Biochemist: The target is a DUF7831 domain-containing protein from Hyphomicrobiales.

Target sequence: MPIRRETYITRQMLQNEPDTLFVFSDTLIGKGSDGHAQEMRGEPNAVGIPTKKLPTMDPSAFFVDGDEGFFLLAAEPPFRRLTTHLQAGGIVVWPAAGIGTGAADLQTRAPIIWARLERAREILFAWQ

Starting minibinder: SKAEKAKELNKKAGEMSMSGDYDEEKIVELLKEQSEVDPKHRKAYAIRYLVKLAKINPEKAKEELEKLSDEVRKEYEELMK

Co-folded model of the target and the binder:
Amino acid sequence: MPIRRETYITRQMLQNEPDTLFVFSDTLIGKGSDGHAQEMRGEPNAVGIPTKKLPTMDPSAFFVDGDEGFFLLAAEPPFRRLTTHLQAGGIVVWPAAGIGTGAADLQTRAPIIWARLERAREILFAWQ
Amino acid sequence: SKAEKAKELNKKAGEMSMSGDYDEEKIVELLKEQSEVDPKHRKAYAIRYLVKLAKINPEKAKEELEKLSDEVRKEYEELMK
């Protein structure tokens, strides 16, 4: 299947499947070890989608809908990479828990950004 | 007003995303300007500004880091360890 769902993603999985892209929730600055980021960050086949601005827990670290344009600017390249990979017949692994669903809680904190992210995910998953 | 400027900068960022015509120096300027007009989120935009600036002009990033408040500078340094 072109899109695979995994509950637990490990660094070993990324290293064993170098031609597969693995998606994780990232920050705008590419730092932090929350969620799957600890296992995935730094691997060439890890694809981060920004769901927080910073890896901290203070209010400024979270997206709100006033950030929509800067969110789109940061999120467009990883989604384009995923789309291109699927169009070439590649495999994408999407976390079973979803993206933006943990501490970022986009559905509550930034419902417009959440809708944009979910629409992009739906389009991506239509390649199945 | 600052609020109106923040909305304008956010719209420009969204428009750049739609066009696909990415210019890293323009992105860096948008982030700097947003940090100056959005006091509620200033820290996050300033830190992202410096992260991106450091990739394209490390010496200027060092100069700009020294202009930030002690709080933001210390947080940047901790995050970049």

Structural biologist: All the structures and binding effects here come from computation rather than measurement.

Biochemist: The first step is L79H, in the binder's helix 5. What does it do?

Structural biologist: Predicted binding is stronger, so H79 is kept. Leucine rests against the target's loop residues I29 and P55, and histidine keeps both partners, while binder K43 gains contact with target L54. A flat, partly polar ring may suit this spot, though the contacts alone don't settle why.

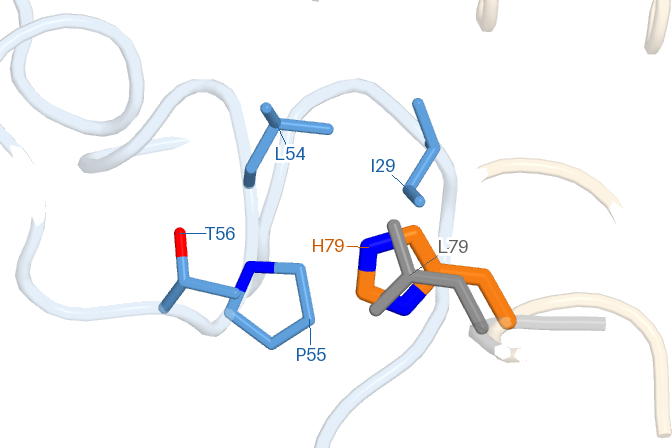
L79H beside target I29, L54, P55 and T56, with the old side chain gray, the new one orange and target residues blue. These views use one predicted model apiece and draw its polar contacts as dashes; only those that persist from model to model count as bonds in the text.

Biochemist: What about I47N, in helix 3?

Structural biologist: It is far less likely to bind than the current lead, by the model. Isoleucine nestles against target I29 and L54, and with asparagine no reliable complex emerges. A polar amide is probably a poor substitute between those greasy side chains.

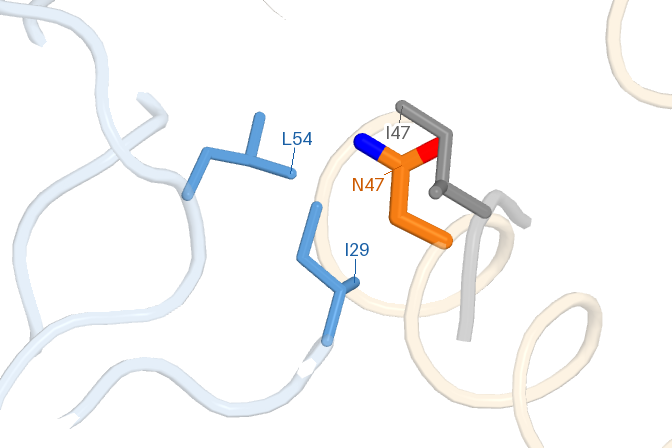
I47N with target I29 and L54.

Biochemist: And A44R, in the same helix?

Structural biologist: That replacement is computed to be strongly unfavorable. Alanine's methyl group sits against target K53 and L54, whereas the arginine variant cannot be placed with confidence. I infer that a long side chain lacks room there, and its positive charge may also repel K53.

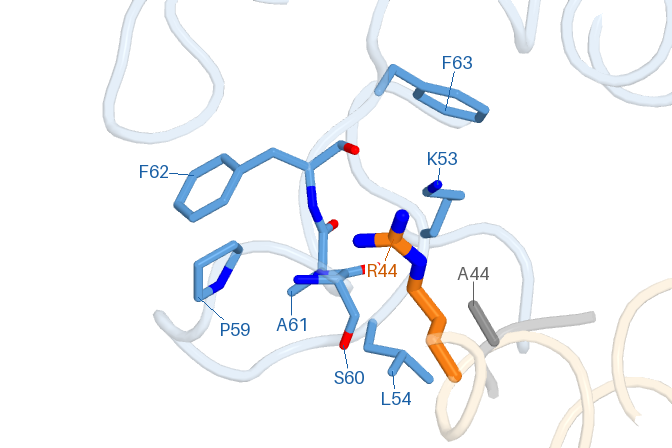
A44R laid onto the earlier design's pose, near target K53, L54 and S60.

Biochemist: How does I27V + L30R + A44L + E75D fare?

Structural biologist: It is a much poorer predicted binder, with no dependable binding arrangement. In the current lead, I27 touches target L73, L30 touches target F70, and E75 lies near the like-charged target D58. Crowding at position 44 would fit the arginine result, but putting a charge against F70 could be just as costly.

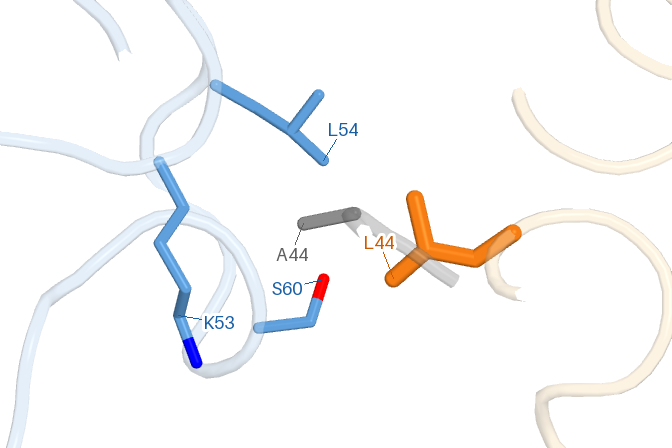
A44L laid onto the earlier design's pose, beside target K53, L54 and S60.

Biochemist: Next is N10V + M16L + Y22R + E75M.

Structural biologist: Predicted binding is far weaker, and the binder's position becomes uncertain. N10, in helix 1, hydrogen-bonds to the target backbone at E68, G69 and F70, which valine's side chain cannot do. M16 and Y22 both cover target L73, and Y22 also hydrogen-bonds to target E76. Any of these could matter, and removing the charge at binder position 75 does not rescue the set.

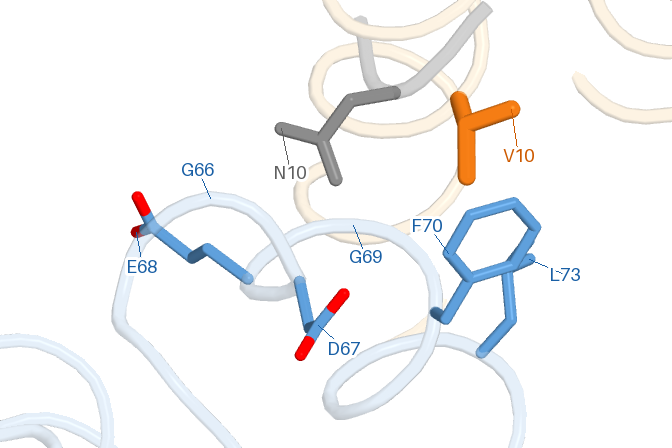
N10V by the target stretch from G66 to F70, and L73.

Biochemist: What happens with N10H + Q34A?

Structural biologist: The model makes this pair much less likely to bind. It yields no trustworthy complex, so I can only reason from the old contacts. Histidine may not reproduce asparagine's backbone hydrogen bonds, and alanine may be too short to reach target F70 as Q34 does from helix 2.

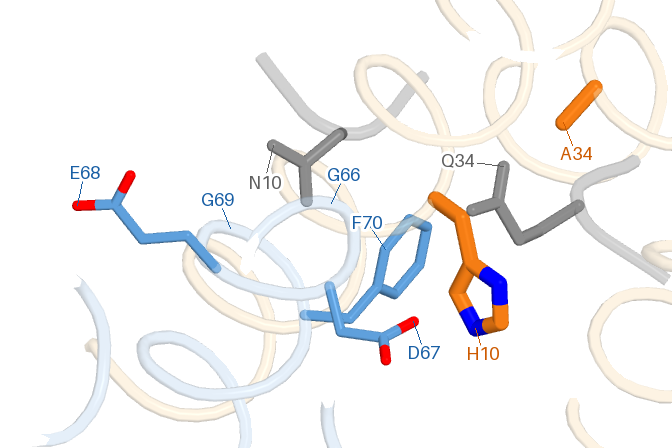
N10H + Q34A laid onto the earlier design's pose, with target G66 through F70.

Biochemist: And L9E + A13I + I27V + R48M?

Structural biologist: That variant is predicted to bind far more weakly. E9 gives up leucine's contact with target F70, and I13 loses target G69 and F70, keeping only L73, which V27 also retains. M48 touches target L28 and K53 but lacks arginine's hydrogen bond to the L28 backbone. Binder N10, M16 and Y22 lose interactions too, suggesting that helix 1 sits less snugly.

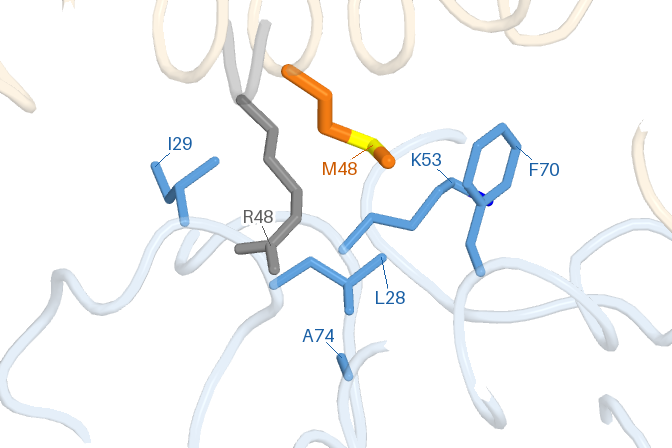
R48M among target L28, I29, K53, F70 and A74.

Biochemist: What does G14P + E75N give?

Structural biologist: A far poorer predicted binder. G14 only grazes target G69, E75 is near target D58, and the variant has no convincing placement. Proline lacks the backbone NH that a helix needs, so a distorted helix 1 is my suspicion, though N75 cannot be cleared.

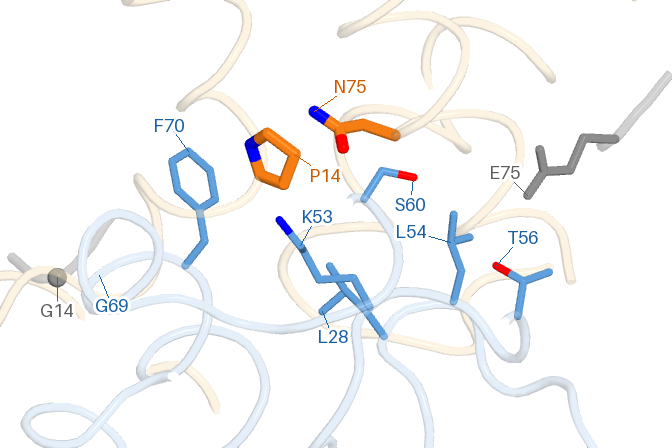
G14P + E75N laid onto the earlier design's pose, with target residues including T56, G69 and F70.

Biochemist: Now R42H + R48Y, both in helix 3.

Structural biologist: Together they are computed to be favorable, and both join H79 in the current lead. R42 hardly reaches target D67, and H42 has no consistent partner. Y48 gives up the backbone hydrogen bond but lies against both target L28 and I29, while binder V51 gains I29 and binder H41 gains target K53. Better cover of that hydrophobic patch is a plausible reason, although neither replacement appears alone.

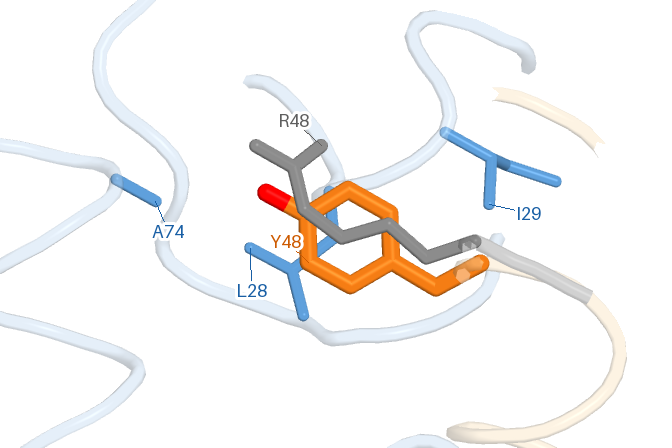
R48Y with target L28, I29 and A74.

Biochemist: How about N10E + A13S + H41D + Y48F?

Structural biologist: Predicted binding is much weaker. E10 keeps a hydrogen bond to the target's G69 backbone but brings negative charge near target E68. D41 forms a salt bridge with target K53, yet sits close to target D67. S13 gains a backbone hydrogen bond at target F70 and loses L73, while F48 keeps tyrosine's partners. Adding acids beside an acidic stretch may outweigh the new bonds.

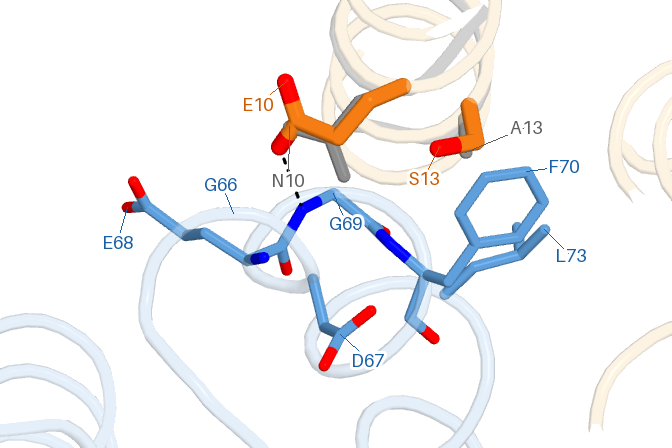
N10E + A13S along target G66 through F70, and L73.

Biochemist: What does Q34R do by itself?

Structural biologist: Predicted binding is essentially unchanged, so it is not adopted here. Arginine leans on target F70 just as glutamine does, and its charge finds no partner. Meanwhile, binder H41 loses its hydrogen bond to target K53.

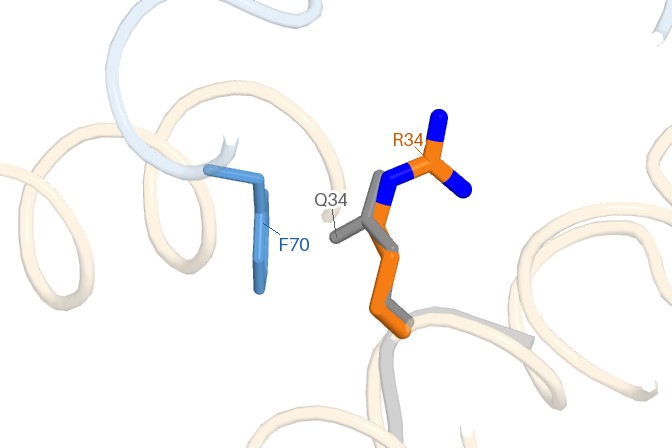
Q34R next to target F70.

Biochemist: And H79F?

Structural biologist: It is about as likely to bind as the current lead, by the model. Phenylalanine keeps target I29 and P55 and also reaches L54 and T56, without benefit. Either ring seems to serve, so histidine's polarity looks dispensable, but H79 stays.

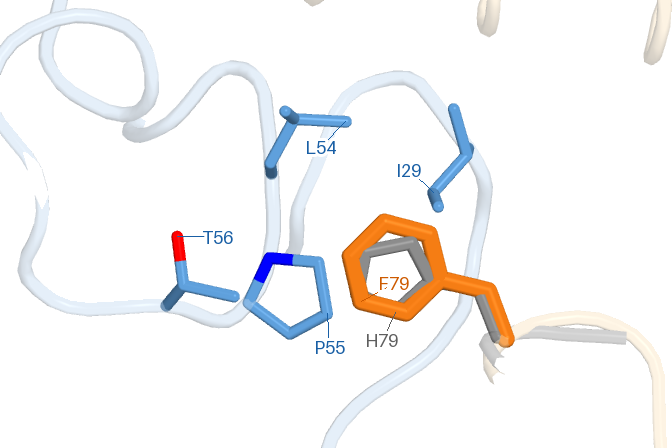
H79F against target I29, L54, P55 and T56.

Biochemist: What about L31M, in helix 2?

Structural biologist: That is computed to be neutral. Methionine preserves leucine's contact with target F70 and extends to target L28, while binder H41 loses target K53. The position appears to accept different hydrophobic shapes, and the current lead stands.

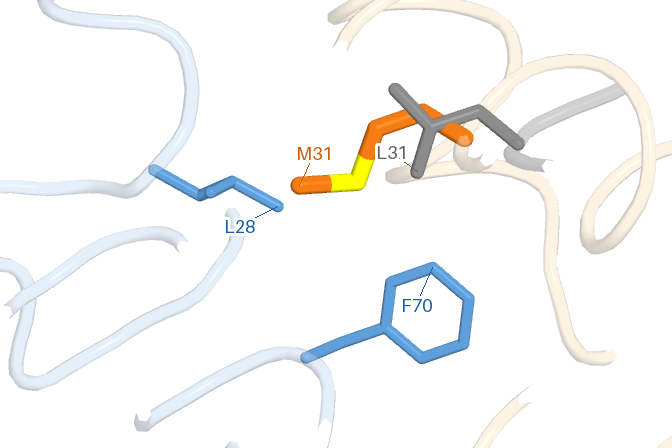
L31M with target L28 and F70.

Biochemist: Then Q34V?

Structural biologist: It is neither a better nor a poorer predicted binder, and is set aside. Valine still touches target F70, as glutamine and arginine do. Nonpolar contact with that ring seems sufficient to hold this level.

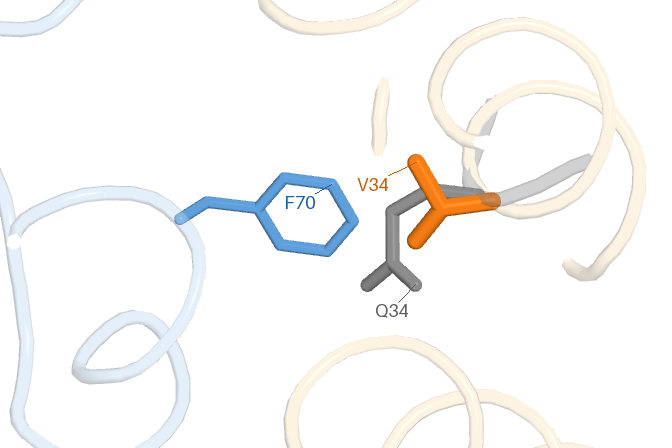
Q34V beside target F70.

Biochemist: How does Y22E, in the loop after helix 1, turn out?

Structural biologist: Predicted binding stays roughly level, and Y22 remains. Tyrosine lies across target L73, E76 and P77 and hydrogen-bonds to E76. Glutamate loses all that and approaches E76 with a like charge, but forms a salt bridge with target R80, which may compensate.

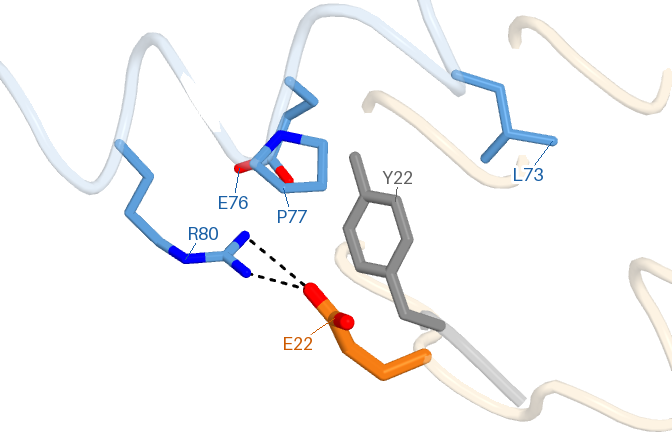
Y22E near target L73, E76, P77 and R80.

Biochemist: Next comes L31I + Q34R + H41N + D70E.

Structural biologist: This variant is predicted to bind more tightly, and becomes the current lead. I31 and R34 both keep target F70, and R34 now adds a salt bridge to target D67 and a hydrogen bond to the G66 backbone. N41 gives up histidine's hydrogen bond and only brushes target K53 and S60. Binder position 70 makes no lasting contact either way, and binder D38 is no longer close to the like-charged D67.

Biochemist: Why would arginine behave differently this time?

Structural biologist: Perhaps the neighboring replacements let it reach D67. Since Q34R alone is neutral in the predictions, the credit belongs to the combination.

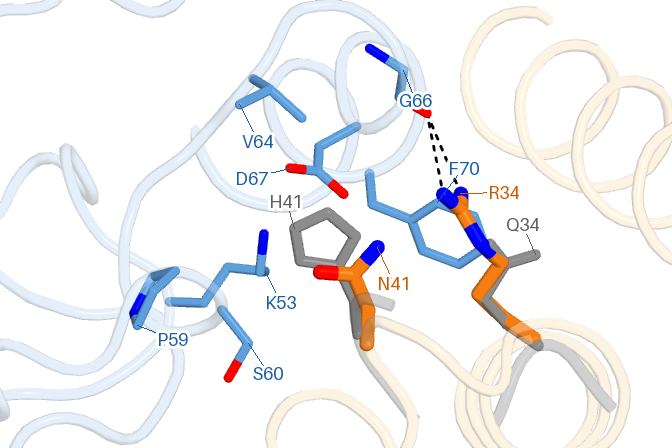
H41N + Q34R with target K53, S60, G66, D67 and F70.

Biochemist: What does E75R do, in helix 5?

Structural biologist: It is predicted to bind more weakly. Locally it looks attractive, trading repulsion from target D58 for a salt bridge and adding a hydrogen bond to target T56. But binder K43 loses its own bridge to D58, and R34 loses its bonds to target G66 and D67. The arginine may compete with K43 and shift the binder.

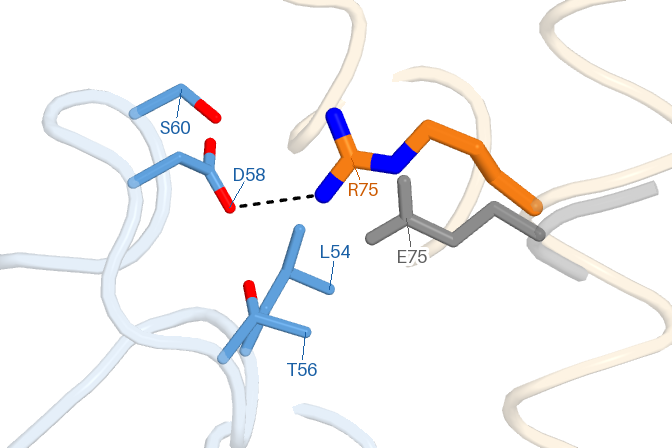
E75R with target L54, T56, D58 and S60.

Biochemist: And L9Y + N10L + Y22F + N41W?

Structural biologist: The set is computed to be highly unfavorable. L10 touches target G69 and F70 but forfeits asparagine's backbone hydrogen bonds. Y9 loses target F70, F22 loses tyrosine's hold around target E76, and binder A13, M16 and S17 shed contacts too. W41 reaches target S60 and V64, apparently too little to offset a loosened helix 1.

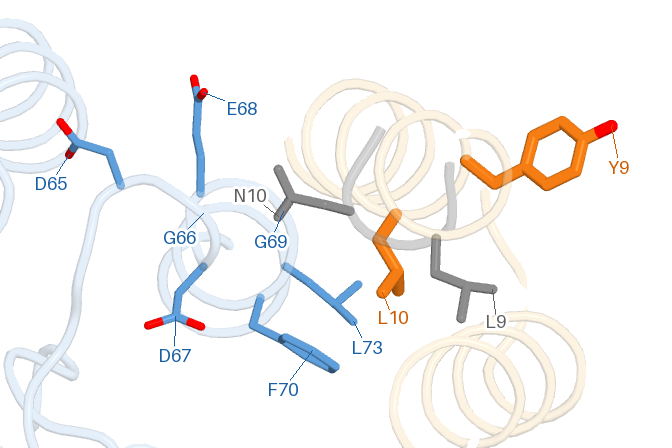
N10L + L9Y along target D65 through F70, and L73.

Biochemist: What about S17A + H79F?

Structural biologist: Predicted binding is about the same, so neither is carried forward. A17 stays against target L72 and L73 without serine's hydrogen bond to the L72 backbone, and F79 adds target T56 to I29 and P55. With H79F already neutral alone, that hydrogen bond probably contributes little.

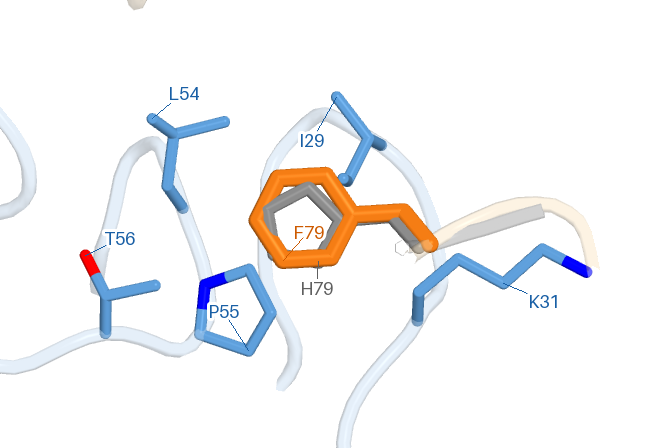
H79F with target I29, K31, L54, P55 and T56.

Biochemist: Which design comes out best overall?

Structural biologist: The one carrying L31I + Q34R + H41N + R42H + R48Y + D70E + L79H. It is a far better predicted binder than the start, with a confidently modelled interface.

Final sequence: SKAEKAKELNKKAGEMSMSGDYDEEKIVELIKERSEVDPKNHKAYAIYYLVKLAKINPEKAKEELEKLSEEVRKEYEEHMK

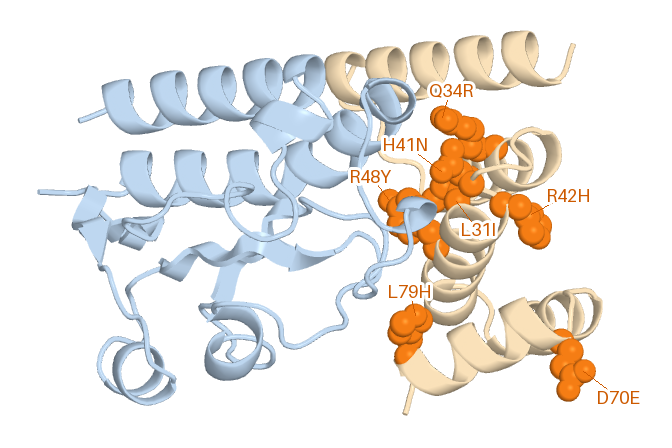
The whole final complex, with the target pale blue, the binder pale orange and side chains that differ from the start as orange spheres.

Biochemist: So what does this target want from a binder?

Structural biologist: The predictions favor covering two hydrophobic patches. Target F70 and L73 are met by binder L9, A13, M16, I27, L30 and I31, with some freedom of shape at position 31. Target L28, I29, L54 and P55 are met by a small A44, a hydrophobic I47, Y48 and V51, and a ring at position 79, either histidine or phenylalanine.

Around those patches, the favored design pairs binder K43 with target D58, and binder R34 and Y45 with target D67, though R34 appears to help only in combination. Binder N10 hydrogen-bonds to the target backbone, and every variant replacing it has much weaker predicted binding, always alongside other replacements. Binder positions 17 and 22 look more forgiving.

The predictions argue most directly against a polar asparagine at binder position 47, a bulky arginine at 44, and an arginine at 75, despite its new salt bridge. Less certainly, they disfavor proline or extra bulk in helix 1 and added acids facing target D67 and E68.